User: A phenylalanine near the C-terminus of this target, immunity protein 8 of a Burkholderiaceae polymorphic toxin system, is surrounded by both chains of an antibody Fv.

Target: MMKAVLKSVDTGSSVAFEAYWPEDQECFGVWLTVLIGPDDSEGGHYYQILVCTPEWIKKEYLHMGAAWGRHMLIVSSFDSDRIKSEINQYLEGCTGKDFGEIAQKVARIGAWEFEDYQS

Starting Fv: VH: DVQLQESGPGLVKPSQSLSLTCSVTGYSITGGYYWNWIRQFPGNKLEWMGYINYRGNTVYNPSLKNRVSITRDTSKNQFFLKLNSVTAEDTARYYCTRGFFSLAYWGQGTLVTVSA VL: DIVMTQSQKFMSTSVGDRVSITCKASQNIGAQLAWYQQKPGQSPKLLIYSASDRITGVPDRFTGSGSGTDFTLTINNMKSEDLADYFCQQIPTRPYTFGAGTKLELK

This is the structural model for those sequences.
Amino acid sequence: MMKAVLKSVDTGSSVAFEAYWPEDQECFGVWLTVLIGPDDSEGGHYYQILVCTPEWIKKEYLHMGAAWGRHMLIVSSFDSDRIKSEINQYLEGCTGKDFGEIAQKVARIGAWEFEDYQS
Amino acid sequence: DVQLQESGPGLVKPSQSLSLTCSVTGYSITGGYYWNWIRQFPGNKLEWMGYINYRGNTVYNPSLKNRVSITRDTSKNQFFLKLNSVTAEDTARYYCTRGFFSLAYWGQGTLVTVSA
Amino acid sequence: DIVMTQSQKFMSTSVGDRVSITCKASQNIGAQLAWYQQKPGQSPKLLIYSASDRITGVPDRFTGSGSGTDFTLTINNMKSEDLADYFCQQIPTRPYTFGAGTKLELK
């Protein structure tokens, strides 16, 4: 039985996640690019997770009055350890026979890199 | 379906600036992903030039030093390449692409020749 | 910068052959490697991501393998439409870097 593990977190900028700090800890929205893969191999898939606060959603995300809340981790304030802990807690339930089965479960919280790809 | 299309002048004189536009349909450039510029030299060598991400942050290839600038116009769903102080060595086919790291969507590319 | 080396610039092959194209990274990149196919007059097309995963629409005769520093793209039962340039790309470190390419040609 395979398990999903968080292998890396990238901010999409030149700032490493460990050094990342939003200007306002209680009003921010950041898409994190995460590498999640099997615990028994080096492979994995990239996903985006929007980590954001309720104030940011109101001010910045709902400009058009409504928006789907896909792939969000909603937090009260920025805490990098808490963000990793929440992701890891979800991943503890992401098990399966192969990584295809696991990836479907991970896609419920993160936008898979190729979710909209058409050849 | 997501599509990217490059446009801009095909001929630029040395010491001037190269400016290109990538027009994106089927996906908002603020909706996610990184929006890259890649160039391909005569002889097929590929070089990543940089990207602008969904928030407007930029990351550039250090080999281009401060010659490169990537910007966007979110209302038109376009992003732009500006390369300053060009020389004949900047002659290449320029592509815009979408991806975090692996690049699944590419434009058709536009040839830019730098010549007197 | 991570240097990606494709030691064979050209490879002569025949329809029906098994062809293996190699790519070496200058440092350990795990499994974070992509392969691209480029036919004349076309933009590169992503074939393989994460070293071994085919993107949708890629035939199963294309297989990717390797991890760490040594990677291989294998084409089983080579077809005429597979004549193209093939590039590898490393992913984990900016700047993103590509191999110089391998061109498949008919004997």
């Amino acid at each position: 039985m395979m398990k999903a593990v968080l292998k890396s977190v990238d901010t999409g900028s030149s700032v490493a996640f460990e050094a990342y700090w939003p200007e306002d800890q209680e009003c921010f929205g950041v898409w994190l690019t995460v590498l999640i893969g099997p615990d028994d191999s080096e492979g994995g898939h990239y996903y985006q997770i929007l980590v954001c606060t309720p104030e940011w959603i109101k001010k910045e995300y709902l400009h058009m009055g409504a928006a789907w809340g896909r792939h969000m981790l909603i937090v009260s304030s920025f805490d990098s350890d808490r963000i990793k802990s929440e992701i890891n807690q979800y991943l503890e339930g992401c098990t399966g026979k192969d990584f295809g089965e696991i990836a479907q479960k991970v896609a419920r919280i993160g936008a898979w890199e190729f979710e909209d790809y058409q050849s | 379906d997501v599509q990217l299309q490059e446009s801009g002048p095909g001929l630029v004189k040395p010491s001037q600036s190269l400016s290109l536009t990538c027009s994106v349909t089927g996906y908002s450039i603020t909706g996610g992903y990184y929006w890259n510029w890649i160039r391909q030299f005569p002889g097929n060598k590929l070089e990543w030039m940089g990207y602008i991400n969904y928030r407007g942050n930029t990351v550039y290839n250090p080999s281009l030093k401060n010659r490169v600038s990537i910007t966007r116009d979110t209302s038109k769903n376009q992003f732009f390449l500006k390369l300053n102080s060009v020389t004949a060595e900047d002659t290449a086919r320029y592509y815009c692409t979408r991806g975090f790291f692996s690049l699944a969507y590419w434009g058709q590319g536009t040839l830019v020749t730098v010549s007197a | 910068d991570i240097v990606m080396t494709q030691s064979q610039k050209f490879m002569s092959t025949s329809v029906g052959d098994r062809v293996s194209i190699t790519c070496k990274a200058s440092q350990n990149i795990g499994a974070q490697l992509a392969w691209y196919q480029q036919k004349p007059g076309q933009s590169p097309k992503l074939l393989i991501y994460s070293a071994s995963d085919r993107i949708t629409g890629v035939p199963d005769r294309f297989t990717g393998s390797g991890s760490g520093t040594d990677f291989t793209l294998t084409i089983n039962n080579m077809k005429s439409e597979d004549l193209a340039d093939y590039f590898c790309q490393q992913i984990p470190t900016r700047p993103y870097t590509f191999g110089a390419g391998t061109k498949l040609e008919l004997k």

What holds the two together?

Reply: That residue, Phe114, shares a loop with Glu113, Asp116 and Tyr117. The antibody also covers strands bearing Asp10, Trp31, Thr33, Tyr46 and Gln48. All structures and outcomes here are computed predictions, not measurements. Antibody residues are marked HC or LC and numbered sequentially along each chain; unmarked residues are the target's. The template is the best design so far.

User: HC Asn53 hydrogen-bonds to the Gly12 backbone, and HC Phe100 lies against Thr33, Gln48 and Glu113. What do HC N53Q and F100H do together?

Reply: Predicted affinity decreases. HC Gln53 bonds to the Thr11 backbone instead, while HC His100 bonds to Gln48 but leaves Glu113. The larger, less polar phenyl ring may fit better, though either mutation could be responsible.

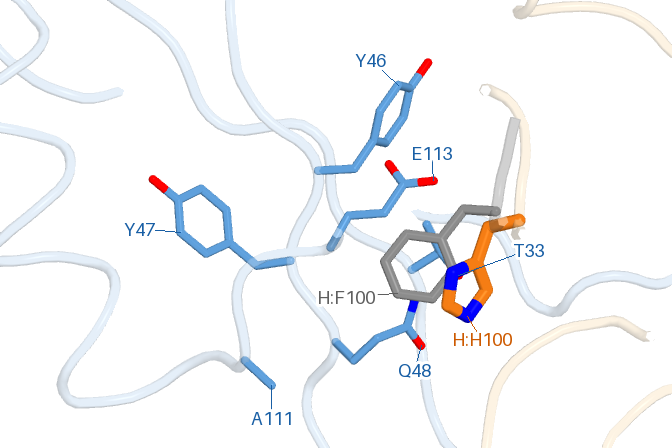
HC F100H near Thr33, Gln48 and Glu113, with the old side chain gray, the new one orange and target residues blue. These views use one predicted model apiece and draw its polar contacts as dashes; a bond that most other predictions lack is treated as absent in the text.

User: HC Tyr34 hydrogen-bonds to Asp10 and Thr33 and touches Gly12; HC Arg55 bonds to Tyr20. How about HC Y34R with R55K?

Reply: This is a far poorer predicted binder. Its placement on the target is too uncertain to read contacts from, so the cause stays open.

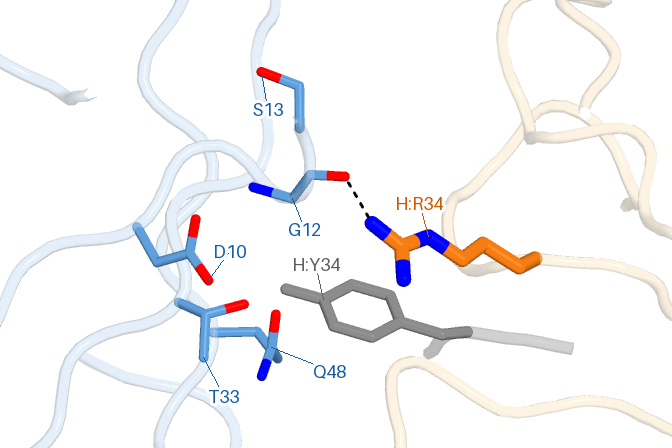
HC Y34R with Asp10, Gly12 and Thr33.

User: And HC Y34G at that same tyrosine, with LC T56S, where the threonine touches Tyr117?

Reply: The pair is computed to be unfavorable. LC Ser56 still meets Tyr117, but HC Gly34 makes no lasting contact. Losing the tyrosine's ring and hydroxyl is the likelier cause.

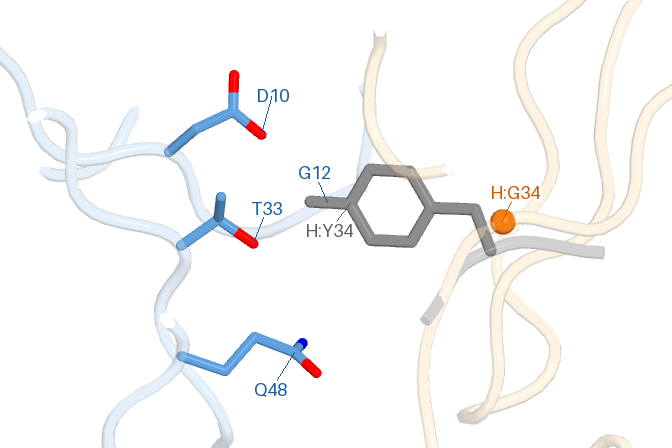
HC Y34G beside Asp10, Gly12 and Thr33.

User: HC Phe101 rests on Tyr46, and LC Gly30 grazes Glu42. What follows from HC F101N plus LC G30E?

Reply: A poorer predicted binder. HC Asn101 stays on Tyr46, and LC Glu30 presses against Glu42. Neighboring negative charges may repel, or asparagine may cover Tyr46 less well.

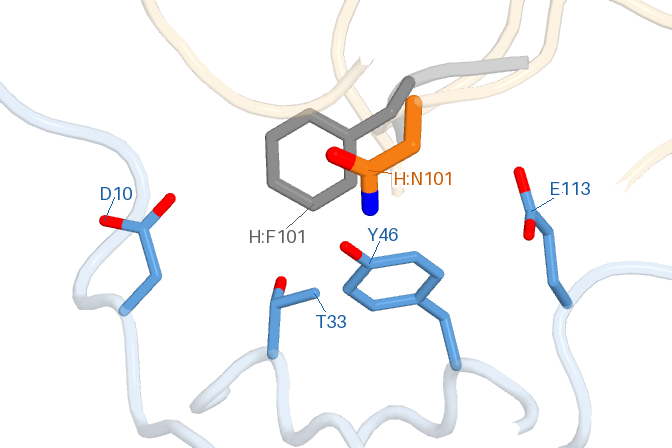
HC F101N near Asp10 and Tyr46.

User: HC Gly32 only brushes Gln48. What about HC G32L, with F101L at the residue facing Tyr46?

Reply: Predicted affinity decreases sharply. HC Leu32 reaches Trp31 and Gln48, while HC Leu101 keeps Tyr46 and bonds to Glu113 through its backbone. These added contacts do not explain the drop.

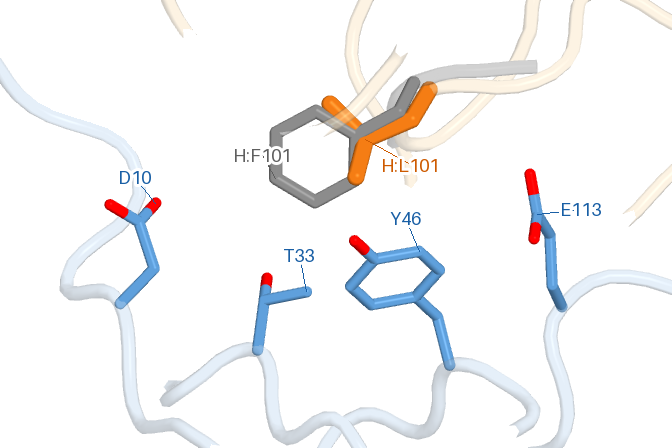
HC F101L with Tyr46 and Glu113.

User: What if that glycine by Gln48 changes alone, as HC G32R?

Reply: Predicted affinity increases, and this design becomes the template. HC Arg32 lies along Trp31, Gln48 and Ala111, hydrogen-bonds to Gln48 and the Trp112 backbone, and forms a salt bridge with Glu115. Arginine seems suited here because its long stem can pack while its charged tip reaches polar partners.

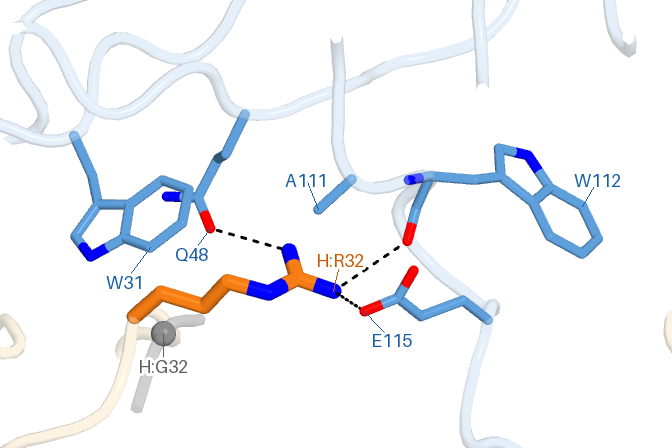
HC G32R among Trp31, Gln48, Ala111, Trp112 and Glu115.

User: LC Ile55 sits against Phe114 and Tyr117. Does LC I55L matter?

Reply: Predicted affinity is essentially unchanged, so the template stays. Leucine touches both rings, suggesting that either hydrophobic shape fits.

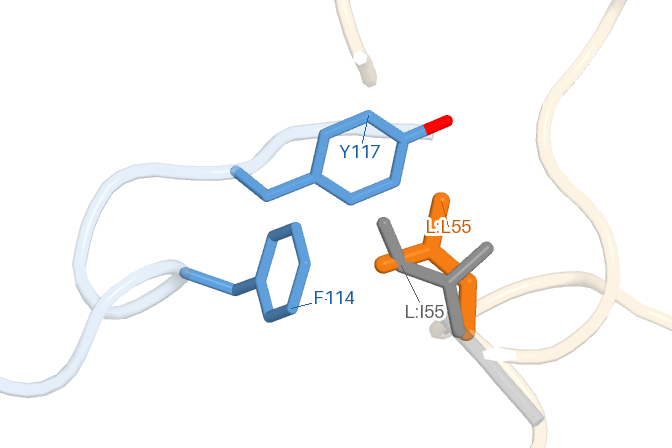
LC I55L beside Phe114 and Tyr117.

User: LC Tyr49, in the framework, contacts Trp112 and Phe114. What does LC Y49F do?

Reply: It is computed to be neutral. Phenylalanine keeps those neighbors and also meets His45, so the hydroxyl appears dispensable.

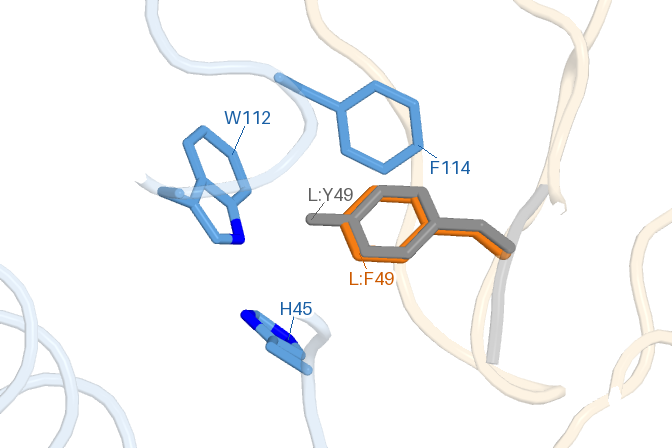
LC Y49F with His45, Trp112 and Phe114.

User: HC Tyr105 leans on Tyr117 and bonds to the Gln118 backbone; LC Gln32 touches Leu35. How do HC Y105Q and LC Q32W fare?

Reply: They make a much poorer predicted binder. LC Trp32 spreads onto Gly43, Gly44 and Tyr46, and HC Gln105 loses the Gln118 bond. HC Arg98 parts from Asp116, which pairs with HC Arg32 instead, and LC Ile55 and LC Thr56 leave Tyr117. Either the added bulk or the missing tyrosine ring may unsettle the grip on this loop.

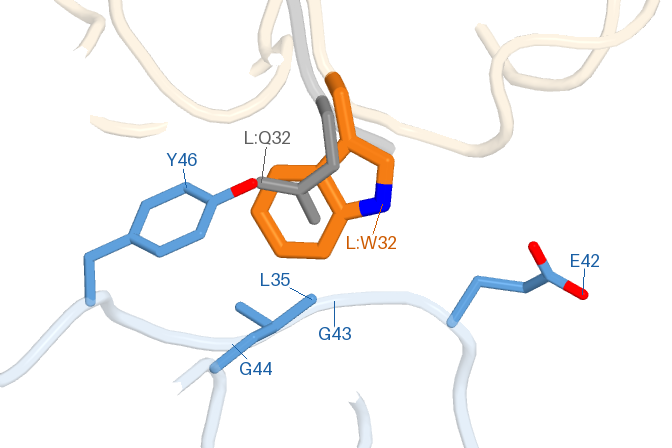
LC Q32W near Leu35, Gly43, Gly44 and Tyr46.

User: In the template, HC Arg55 bonds to the Gly29 backbone. What happens with HC R55N?

Reply: Predicted affinity holds about level. The shorter asparagine has no consistent partner, and HC Asn57 slips off Ser13, so these contacts probably contribute little.

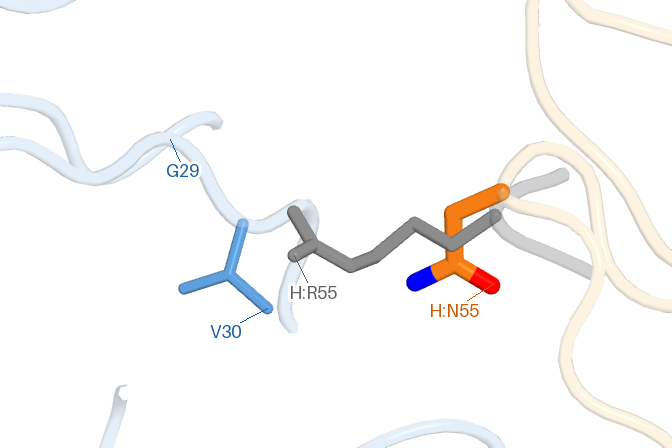
HC R55N near Gly29 and Val30.

User: HC Tyr33 lies against Glu113 and bonds to its backbone, while LC Thr56 touches Tyr117. What about HC Y33V with LC T56Y?

Reply: That combination is computed to be unfavorable. LC Tyr56 reaches Ser119 as well as Tyr117, but HC Val33 loses hold of the target, and HC Arg32 gives up its bond to Trp112. Valine is plausibly too short to secure the loop, though its effect is not isolated.

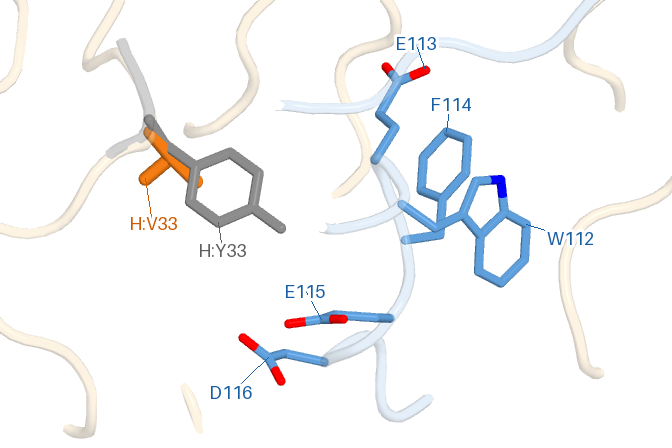
HC Y33V beside the loop from Trp112 to Asp116.

User: LC Ile91 touches Tyr46. And LC I91L?

Reply: It is about as good a predicted binder as the template. Leucine does not stay on Tyr46, which suggests that this contact is minor.

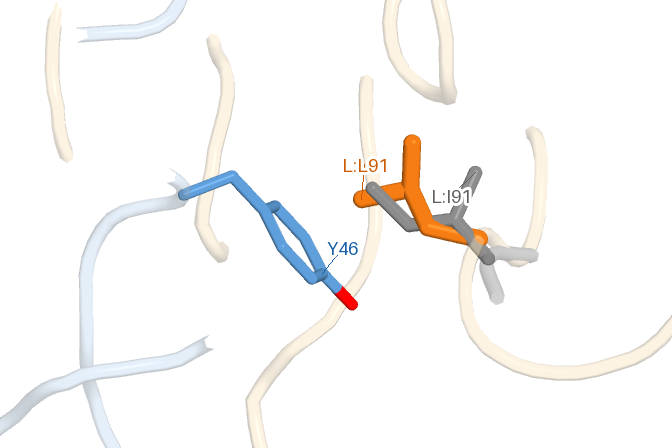
LC I91L near Tyr46.

User: LC Asp53 hydrogen-bonds to His45, and LC Ile55 meets Phe114 and Tyr117. What comes of LC D53G plus I55T?

Reply: Predicted affinity decreases. Glycine loses His45, and threonine keeps only Tyr117. Since leucine is tolerated at LC 55, hydrophobic cover for Phe114 may be what counts, but the missing hydrogen bond could matter too.

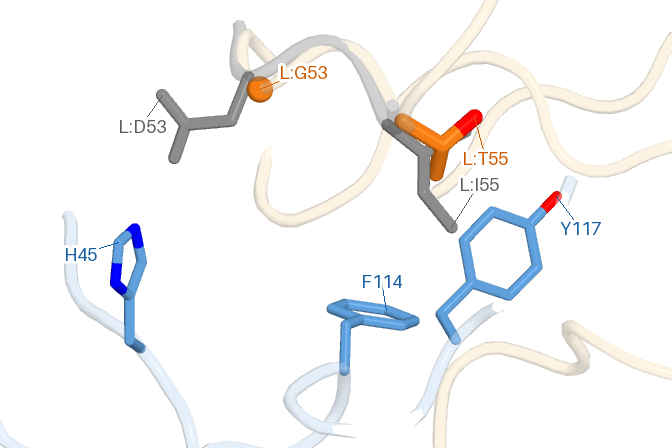
LC I55T and D53G with His45, Phe114 and Tyr117.

User: HC Arg98 forms a salt bridge with Asp116, and LC Tyr49 contacts Trp112 and Phe114. What is the effect of HC R98G with LC Y49L?

Reply: They are computed to be strongly unfavorable. HC Gly98 cannot reach the target, and LC Leu49 retains only Phe114. HC Arg32 picks up Asp116 but loses Ala111 and Trp112, and HC Tyr33 loses its Glu113 bond. The loop seems less well anchored, through either or both mutations.

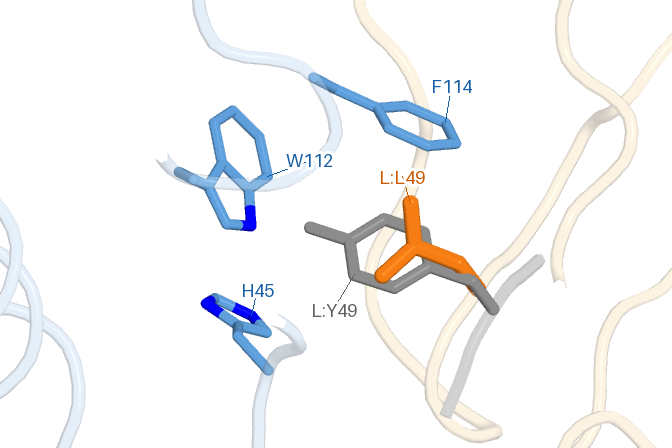
LC Y49L among His45, Trp112 and Phe114.

User: In the template, HC Phe101 touches Asp10, Thr33 and Tyr46. HC Ser102 meets Phe114 and bonds through its backbone to Glu113. What about HC F101R with S102A?

Reply: This is a better predicted binder and becomes the template. HC Arg101 stays on Tyr46 and forms a salt bridge with Asp10, while HC Ala102 preserves the serine's contacts. The charge pair, which neither asparagine nor leucine can offer, is a plausible reason, but alanine may also help against Phe114.

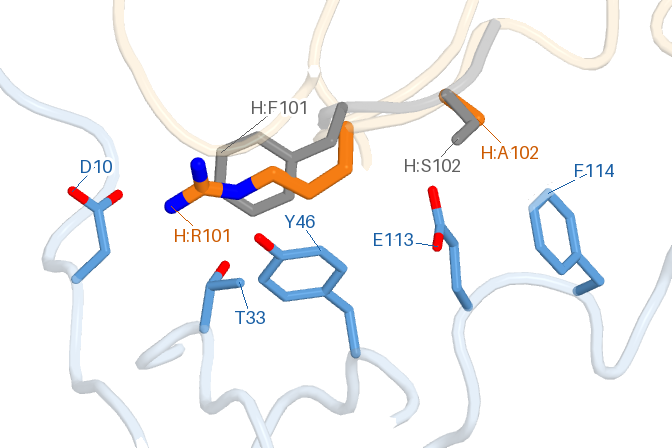
HC F101R and S102A with Asp10, Tyr46, Glu113 and Phe114.

User: Which design is best overall?

Reply: The one carrying HC G32R, F101R and S102A. Its predicted affinity is far above the starting design's, and its interface is modelled with confidence.

Final Fv: VH: DVQLQESGPGLVKPSQSLSLTCSVTGYSITGRYYWNWIRQFPGNKLEWMGYINYRGNTVYNPSLKNRVSITRDTSKNQFFLKLNSVTAEDTARYYCTRGFRALAYWGQGTLVTVSA VL: DIVMTQSQKFMSTSVGDRVSITCKASQNIGAQLAWYQQKPGQSPKLLIYSASDRITGVPDRFTGSGSGTDFTLTINNMKSEDLADYFCQQIPTRPYTFGAGTKLELK

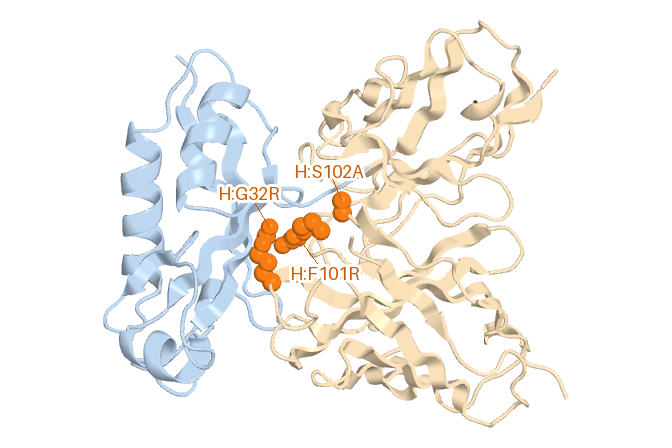
The final complex, target pale blue and antibody pale orange, with side chains that differ from the start as orange spheres.

User: So what does this target want from a binder?

Reply: The predictions favor long, positive side chains facing its acidic residues: arginine at HC 32 for Glu115, HC 98 for Asp116 and HC 101 for Asp10. Only the first is supported by a single mutation.

Around Phe114 and Tyr117, they favor nonpolar cover: an aromatic ring at LC 49, isoleucine or leucine at LC 55, and a small residue at HC 102. Paired mutations also argue for keeping tyrosines at HC 33, 34 and 105, phenylalanine at HC 100, and the hydrogen bonds from HC Asn53 and LC Asp53. HC 55 and LC 91 tolerate the replacements tried.

With the same caution about pairs, the predictions discourage shrinking the anchoring side chains, placing an acid beside Glu42, or adding hydrophobic bulk at HC 32 or LC 32, where extra contacts accompany lower predicted affinity.